User: The target is a DsrE family protein: MSGTADSDVDSLGIVLETADPERAWNAFRLGITALEDGKDVSVFLLGEGVEAEEITDHDEFDVRARMEAFDEAGGQLLACGTCLEIRNSEGSDVCPVSTMSDLLDVVTTSDRVLTIG
The starting antibody Fv has a heavy chain (HC) and a light chain (LC), each numbered sequentially: VH: QVQLQESGPGLVKPSETLSLTCTVSGGSSISSSTRLGWIRQPPGKGLEWIGSIRGSGRTYYNPSLKSRVTISVDTSKNQFSLKMNSMTAADTAVYYCARRGGYYSSEGFLRDIGSFAYWGQGTLVTVSS VL: QSALTQPPSVSGAPGQRVAISCTGSSANTGSRSLVHWYQQLPRTAPKLLIYGNNKRPSGVPDRFSGSQSGTSASLVITGLQPEDEADYFCQSFLARPIVWVFGTGTKVTVL

The predicted pose of the binder on its target:
């Protein structure tokens, strides 16, 4: 019997629609905290959010470093394929290309979903 | 069944470079999302993480070893490798390659929370003149 | 650098219950990290026994269980069998910096 690892909410979905450095950084910081609490966490990058991966070497908000930590901690990163294609961009090993079907799965199966725009 | 096999010399002279290769077989091929690692164990002692690599080539190293370790992957050969410079007697150990595992969450996604699910049998590397 | 602290050894008679603690020393990431456990039989490679604090891979008997409370995790073996005599290691992942940390190891002796 665990005294700390169990909770009523087991999964969290985050839809990130902004490339604002502070907002994206905090989205991944929340995600990492939830993973450390034993929750399954998915972050879906949509619209401008697909650009978050390009935020590197920022003095206060190194989003790329947070994304890598989230991925290595067991987080699920997903990026809208159409949104990347429009921007002449490809997915990465940290954030593979995904579909609207994948977003639907995140939204319909996560215990909680929030959007950060 | 995922299988990993270490290969390389069992004896290395002091100051020389260790070079080991791990061949992954029996399961899914190494893809850009595959997560792999090297761990060592001095005789009679505990486990020490050396470094990790993604099939894409992204690496993470133990800070205490980083200055002399290089890990690389060749997805076309289903192999990844370890090079460790400036070997000393303190580096005598069994060297393991390993692959991280995962589980399917309630959302149906494969999650990898940082455990090493598959291990090679290990290869003893002795550093001696 | 930092290691997860485990007792060097524990022992028990067949059928008894033994517990192995795994205590984080300096993971200042705000709370707790998930803990994984490995069994290493003599002269063999480690084998994943428990992951994510309390999940068992397929093929691991249910007499092995794991738990976490605060910054400490525990592996419990009930109904101790002679074949459980092995070394046991805990392991966690840290996010800042990104590193994998193993525990100091515990030798389980079956009397």
């Amino acid at each position: 019997m665990s005294g700390t690892a169990d909770s009523d909410v087991d999964s969290l979905g985050i839809v990130l629609e902004t490339a604002d450095p502070e907002r994206a950084w905090n989205a991944f910081r929340l995600g990492i905290t939830a993973l450390e609490d034993g929750k399954d966490v998915s972050v879906f990058l949509l619209g401008e959010g697909v650009e978050a991966e390009e935020i590197t070497d920022h003095d206060e908000f190194d989003v790329r470093a947070r994304m890598e930590a989230f991925d290595e901690a067991g987080g699920q990163l997903l990026a809208c394929g159409t949104c990347l294609e429009i921007r002449n961009s490809e997915g990465s090993d940290v954030c593979p290309v995904s579909t609207m079907s994948d977003l639907l799965d995140v939204v319909t199966t996560s215990d909680r979903v929030l959007t950060i725009g | 069944q995922v299988q990993l096999q270490e290969s390389g010399p069992g004896l290395v002279k002091p100051s020389e470079t260790l070079s080991l290769t791990c061949t992954v077989s029996g399961g899914s091929s190494i893809s850009s999302s595959t997560r792999l690692g090297w761990i060592r164990q001095p005789p009679g002692k505990g486990l020490e993480w050396i470094g990790s690599i993604r099939g894409s080539g992204r690496t993470y190293y133990n800070p205490s070893l980083k200055s002399r370790v290089t890990i690389s992957v060749d997805t076309s050969k289903n192999q990844f490798s370890l090079k460790m410079n400036s070997m000393t007697a303190a580096d005598t150990a069994v060297y393991y390659c390993a692959r991280r595992g995962g589980y399917y969450s309630s959302e149906g996604f494969l999650r990898d929370i940082g455990s090493f699910a598959y291990w090679g049998q290990g290869t003893l590397v002795t550093v001696s003149s | 650098q930092s290691a997860l602290t485990q007792p060097p050894s524990v022992s028990g008679a067949p059928g008894q219950r033994v517990a192995i603690s795994c205590t984080g020393s300096s993971a200042n990431t705000g709370s707790r990290s998930l803990v994984h456990w490995y069994q290493q039989l003599p002269r063999t490679a480690p084998k994943l026994l428990i992951y994510g604090n309390n999940k068992r891979p397929s093929g691991v008997p249910d007499r092995f269980s794991g738990s976490q409370s605060g910054t400490s995790a525990s592996l419990v073996i009930t109904g101790l069998q002679p074949e459980d005599e092995a070394d046991y290691f805990c392991q966690s992942f840290l996010a800042r910096p990104i590193v994998w940390v193993f525990g100091t190891g515990t030798k389980v002796t079956v009397l």
How does it sit?

Reply: All structures and binding effects here are inferred by computation, not observed. The Fv centres on an acidic target helix. HC R35, R54, R58 and R100 form salt bridges among target E68, D71, E72 and the nearby loop residue D93, while HC Y60 and LC F93 and I98 rest against the helix. HC F109, in CDR-H3, covers target Q76, L78 and V106. The best design at any point is the parent of the next.

User: Is Y to R at HC position 60 predicted to bind better, worse or the same?

Reply: Much worse. HC Y60 lies against target E72, and with arginine no reliable pose emerges. Another positive charge might seem to suit this acidic helix, but the ring probably offers a fit that arginine cannot.

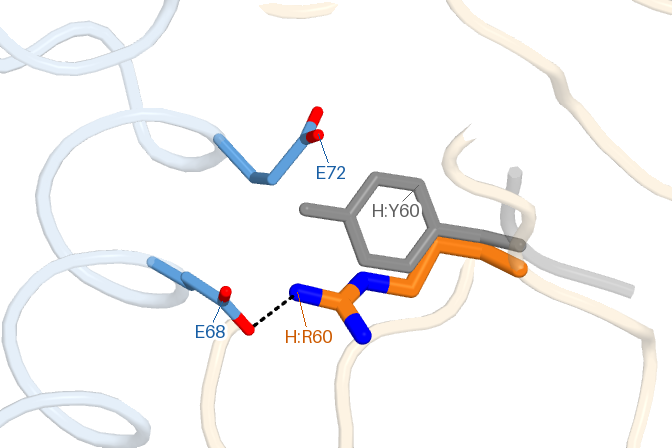
Y to R at HC position 60 near target E68 and E72, with the old side chain gray, the new one orange and target residues blue. Only one of the repeated predictions is pictured each time, with dashes for its possible hydrogen bonds; a bond that most other predictions lack is treated as absent in the text.

User: Will Y to P at HC position 60, S to N at LC position 31 and F to P at LC position 93 engage the target more strongly?

Reply: No, far less strongly in the prediction, and the placement is uncertain. LC S31 has no lasting contact, but HC Y60 and LC F93 both cover target E72, with F93 also meeting A73. Prolines remove both rings and may distort their loops.

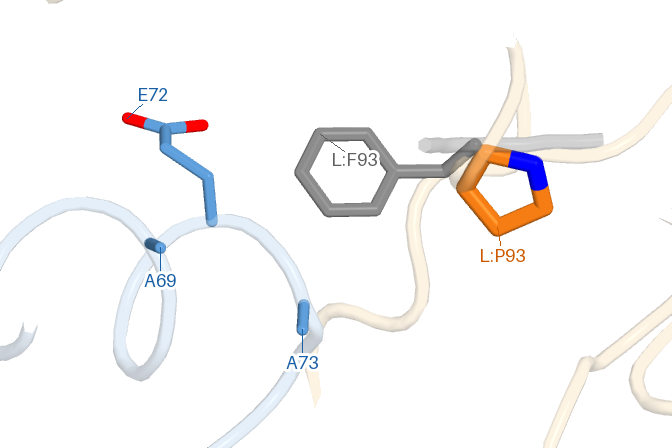
F to P at LC position 93, overlaid on the parent's pose, with target A69, E72 and A73.

User: Is binding preserved, improved or reduced after L to Y at HC position 110, D to N at 112 and I to Y at 113?

Reply: Preserved, as modelled, so the parent stays. HC position 110 loses a faint touch on target Q76, and 113 trades light contact with target A73 and G74 for D40. HC N112 lacks the old backbone hydrogen bond to target G74, but HC R111 now leans there, perhaps compensating.

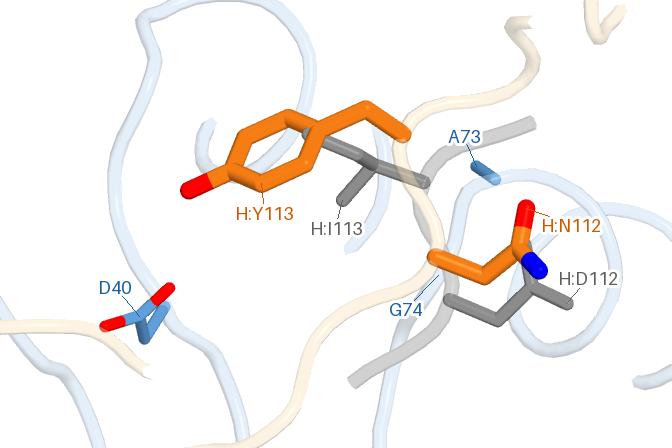
D to N at HC position 112 and I to Y at 113, with target D40, A73 and G74.

User: Would Y to F at HC position 60, R to I at 100 and F to Y at 109 change binding?

Reply: Yes, it is predicted to be much weaker, with no trustworthy pose. Isoleucine cannot reproduce HC R100's salt bridge and hydrogen bond to target E72. HC Y60 also loses its hydroxyl, and HC F109 gains one beside the nonpolar target L78 and V106. Any of these could contribute.

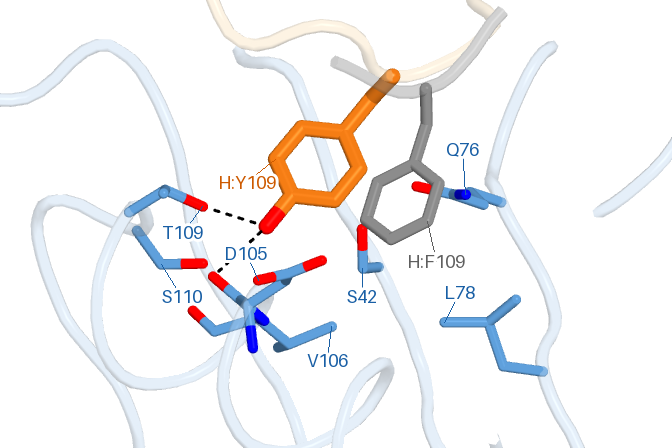
F to Y at HC position 109, with target Q76, L78 and V106.

User: True or false: G to H at HC position 108 would outperform the parent.

Reply: False, it is expected to underperform badly, and the complex cannot be placed reliably. HC G108 has no lasting target contact, so contacts do not explain this. The loop in this parent may need glycine's flexibility.

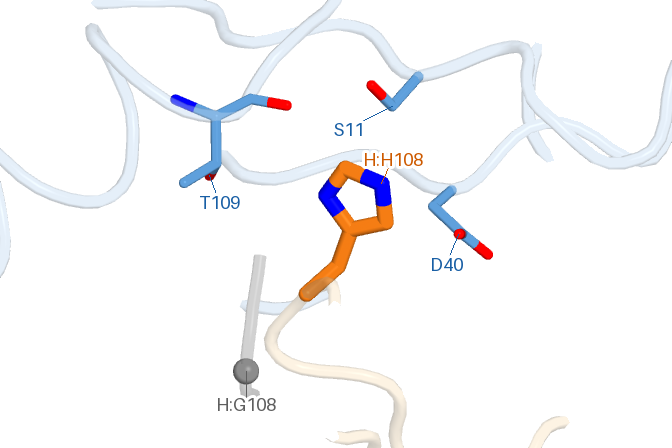
G to H at HC position 108, with target S11, D40 and T109.

User: Is the design with S to R at HC position 33, R to K at HC position 35 and R to F at LC position 96 better, worse or the same?

Reply: Better in the prediction, and it becomes the parent. Where serine had no steady contact, HC R33 forms a salt bridge with target D71, hydrogen bonds to the backbone of D93 and V94, and lies against P96. HC K35 keeps the bridge to target D71 but not E72. LC F96 rests on target R66, replacing a likely repulsion between arginines. No replacement is tested alone, so the credit cannot be divided.

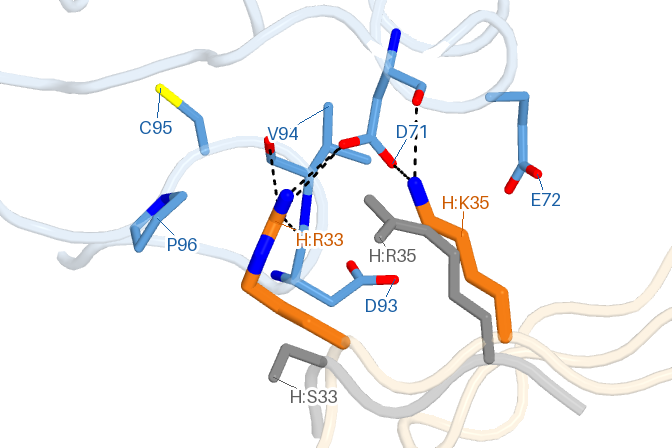
S to R at HC position 33 and R to K at 35, with target D71, E72, D93, V94 and P96.

User: Will R to N at HC position 100, I to Y at HC position 113 and L to N at LC position 34 strengthen binding?

Reply: No, predicted binding drops sharply, leaving no dependable pose. The parent's HC I113 only grazes the target, and its LC L34 sits against target E36. Losing HC R100's charge pairing with target E72 is a plausible cause, though not an isolated one.

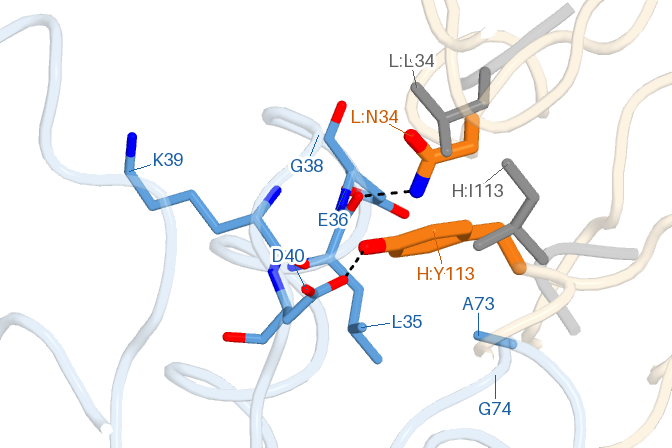
I to Y at HC position 113 and L to N at LC position 34, with target E36, D40, A73 and G74.

User: Is binding preserved, improved or reduced after R to P at HC position 54, S to V at 56 and R to G at 58?

Reply: Greatly reduced, as computed, and the pose is unresolved. These replacements strip CDR-H2 of the groups that pair with the target's acids: HC R54 bridges to D71, E72 and D93, HC R58 bridges to E68, and HC S56 hydrogen bonds to D93.

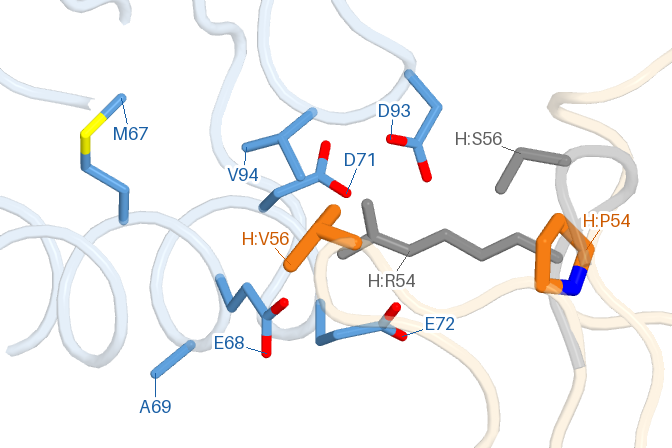
S to V at HC position 56 and R to P at 54, overlaid on the parent's pose, with target D71, E72 and D93.

User: Would R to H at LC position 32 make any difference?

Reply: No, essentially none is predicted, and the parent stays. The salt bridge to target D37 disappears, and histidine only brushes target E36. This outlying charge pair appears dispensable.

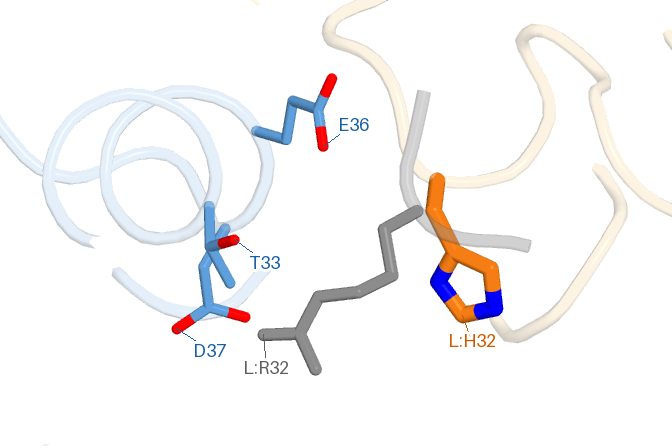
R to H at LC position 32, with target T33, E36 and D37.

User: True or false: K to N at HC position 35, S to L at HC position 56 and K to Y at LC position 55 would beat the parent.

Reply: False, the design is expected to fall far short, with no clear placement. Asparagine lacks HC K35's charge and reach toward target D71, and leucine lacks HC S56's hydroxyl for target D93. LC K55 has no steady contact in the parent, making it a less likely cause.

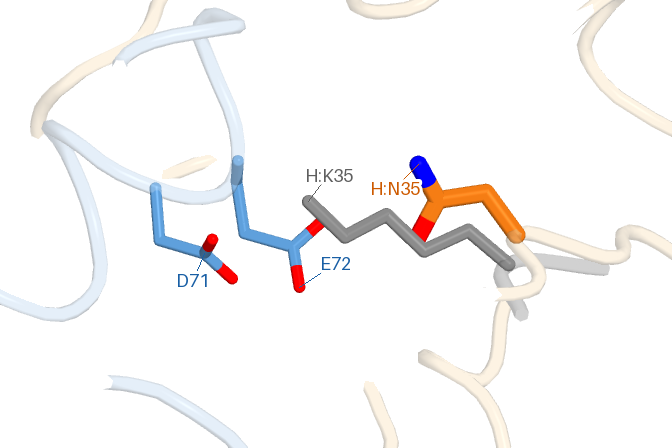
K to N at HC position 35, overlaid on the parent's pose, with target D71 and E72.

User: Is G to H at HC position 108, with L to Y at 110 and D to N at 112, better, worse or the same?

Reply: Better, as modelled, and this is the new parent. HC N112 lies against target G74 and hydrogen bonds to Q76 and the backbone of D71 and G75. A neutral amide plausibly suits this acidic surface better than aspartate. HC H108 and Y110 just brush target D105 and Q76 respectively, and HC E107 no longer sits near the like-charged target D40. H108 fared badly alone, and the other replacements were part of a tie, so context evidently matters.

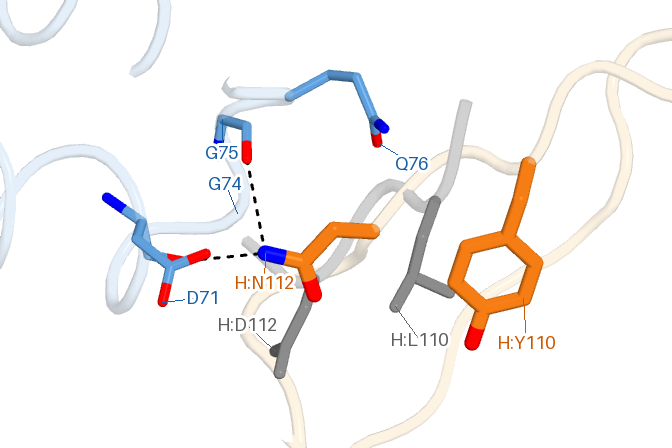
D to N at HC position 112 and L to Y at 110, with the old binder overlaid on the new pose beside target D71, G74, G75 and Q76.

User: Will E to P at HC position 107 let the binder engage more strongly?

Reply: Yes, more strongly in the prediction, so it is carried forward. Neither residue holds a target contact, but HC F109 regains contact with target Q76 and LC F93 gains A69. Proline may steady the loop, and shedding a negative charge may help near an acidic target.

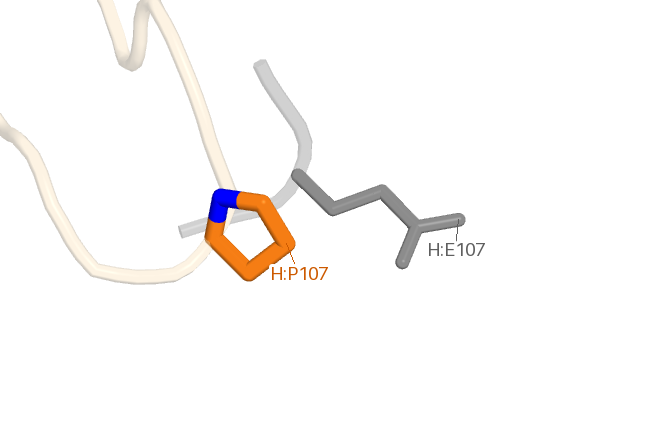
E to P at HC position 107, with no target residue close enough to draw.

User: Is binding preserved, improved or reduced after I to F at HC position 30?

Reply: Preserved, as computed, and the parent is unchanged. Neither side chain engages the target. HC S32 gains contact with target D93 while HC R54 loses its bridge there, possibly an even trade.

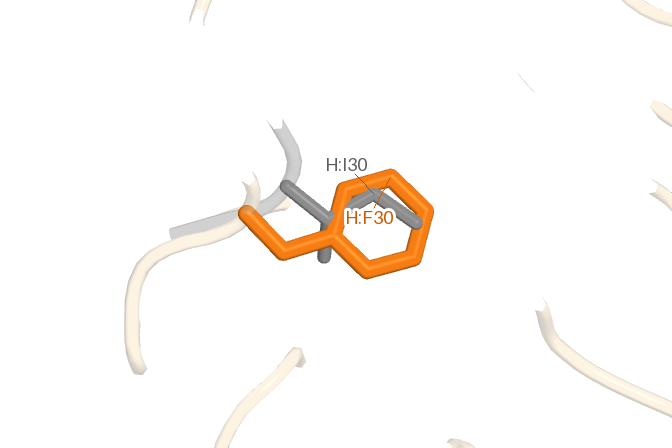
I to F at HC position 30, with no target residue close enough to draw.

User: Would K to N at HC position 35, F to Y at HC position 109 and F to R at LC position 93 alter binding?

Reply: Yes, predicted binding is far weaker, with no convincing pose. The charge facing target D71 goes, a hydroxyl is added to the ring covering target L78 and V106, and arginine replaces the ring over target A69, E72 and A73. Each is a plausible cost.

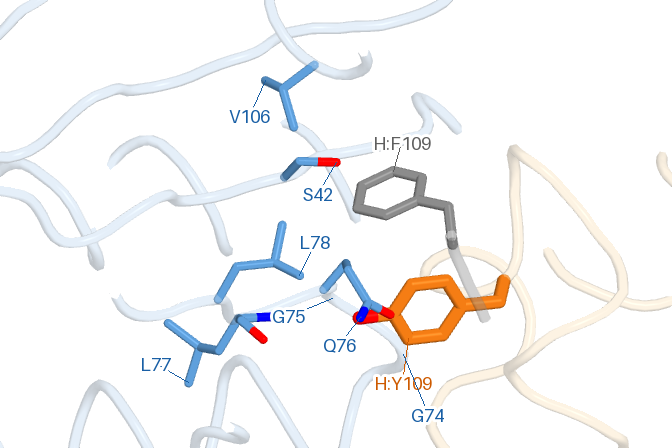
F to Y at HC position 109, overlaid on the parent's pose, with target Q76, L78 and V106.

User: True or false: S to R at HC position 56, R to S at 111 and G to S at 114 would outperform the parent.

Reply: False, it is predicted to do much worse, and the pose shifts. HC R56 still touches target D93 but loses serine's hydrogen bond and forms no salt bridge. HC S111 loses faint contacts with target S42 and Q76, while HC S114 still skims E72 and A73. HC K35 and F109 lose some packing, which new contacts from HC Y110 and I113 apparently cannot offset.

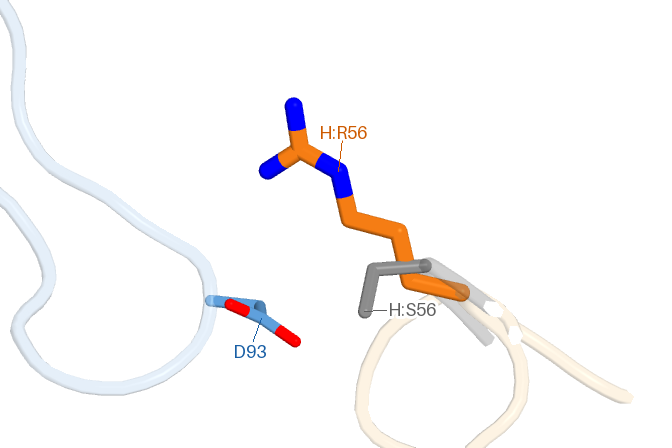
S to R at HC position 56, with target D93.

User: Which design is best overall?

Reply: The one with HC R33, K35, P107, H108, Y110 and N112 and LC F96. It has a confidently modelled interface and is predicted to bind far better than the start.
Its sequence is: VH: QVQLQESGPGLVKPSETLSLTCTVSGGSSISSRTKLGWIRQPPGKGLEWIGSIRGSGRTYYNPSLKSRVTISVDTSKNQFSLKMNSMTAADTAVYYCARRGGYYSSPHFYRNIGSFAYWGQGTLVTVSS VL: QSALTQPPSVSGAPGQRVAISCTGSSANTGSRSLVHWYQQLPRTAPKLLIYGNNKRPSGVPDRFSGSQSGTSASLVITGLQPEDEADYFCQSFLAFPIVWVFGTGTKVTVL

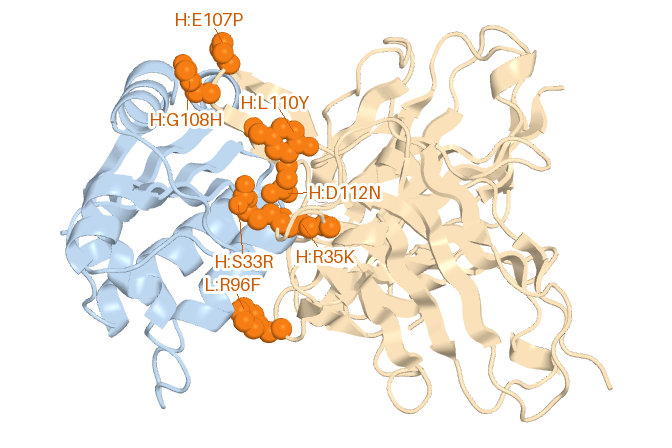
The whole final complex, with the target pale blue, the binder pale orange and side chains that differ from the start as orange spheres.

User: What does this target want from a binder?

Reply: The predictions favor positive side chains at HC positions 33, 35, 54, 58 and 100, around target E68, D71, E72 and D93, with a small hydrogen-bonding serine at HC position 56. They favor aromatic rings at HC position 60 and LC position 93 against the helix, at HC position 109 over target L78 and V106, and at LC position 96 beside target R66. In CDR-H3, they favor HC P107 and neutral N112 over the original acids. Much of this rests on grouped replacements.

They disfavor removing the central positive charges, putting proline in place of contacting residues, and adding arginine merely because an acid is nearby, as at HC positions 56 and 60.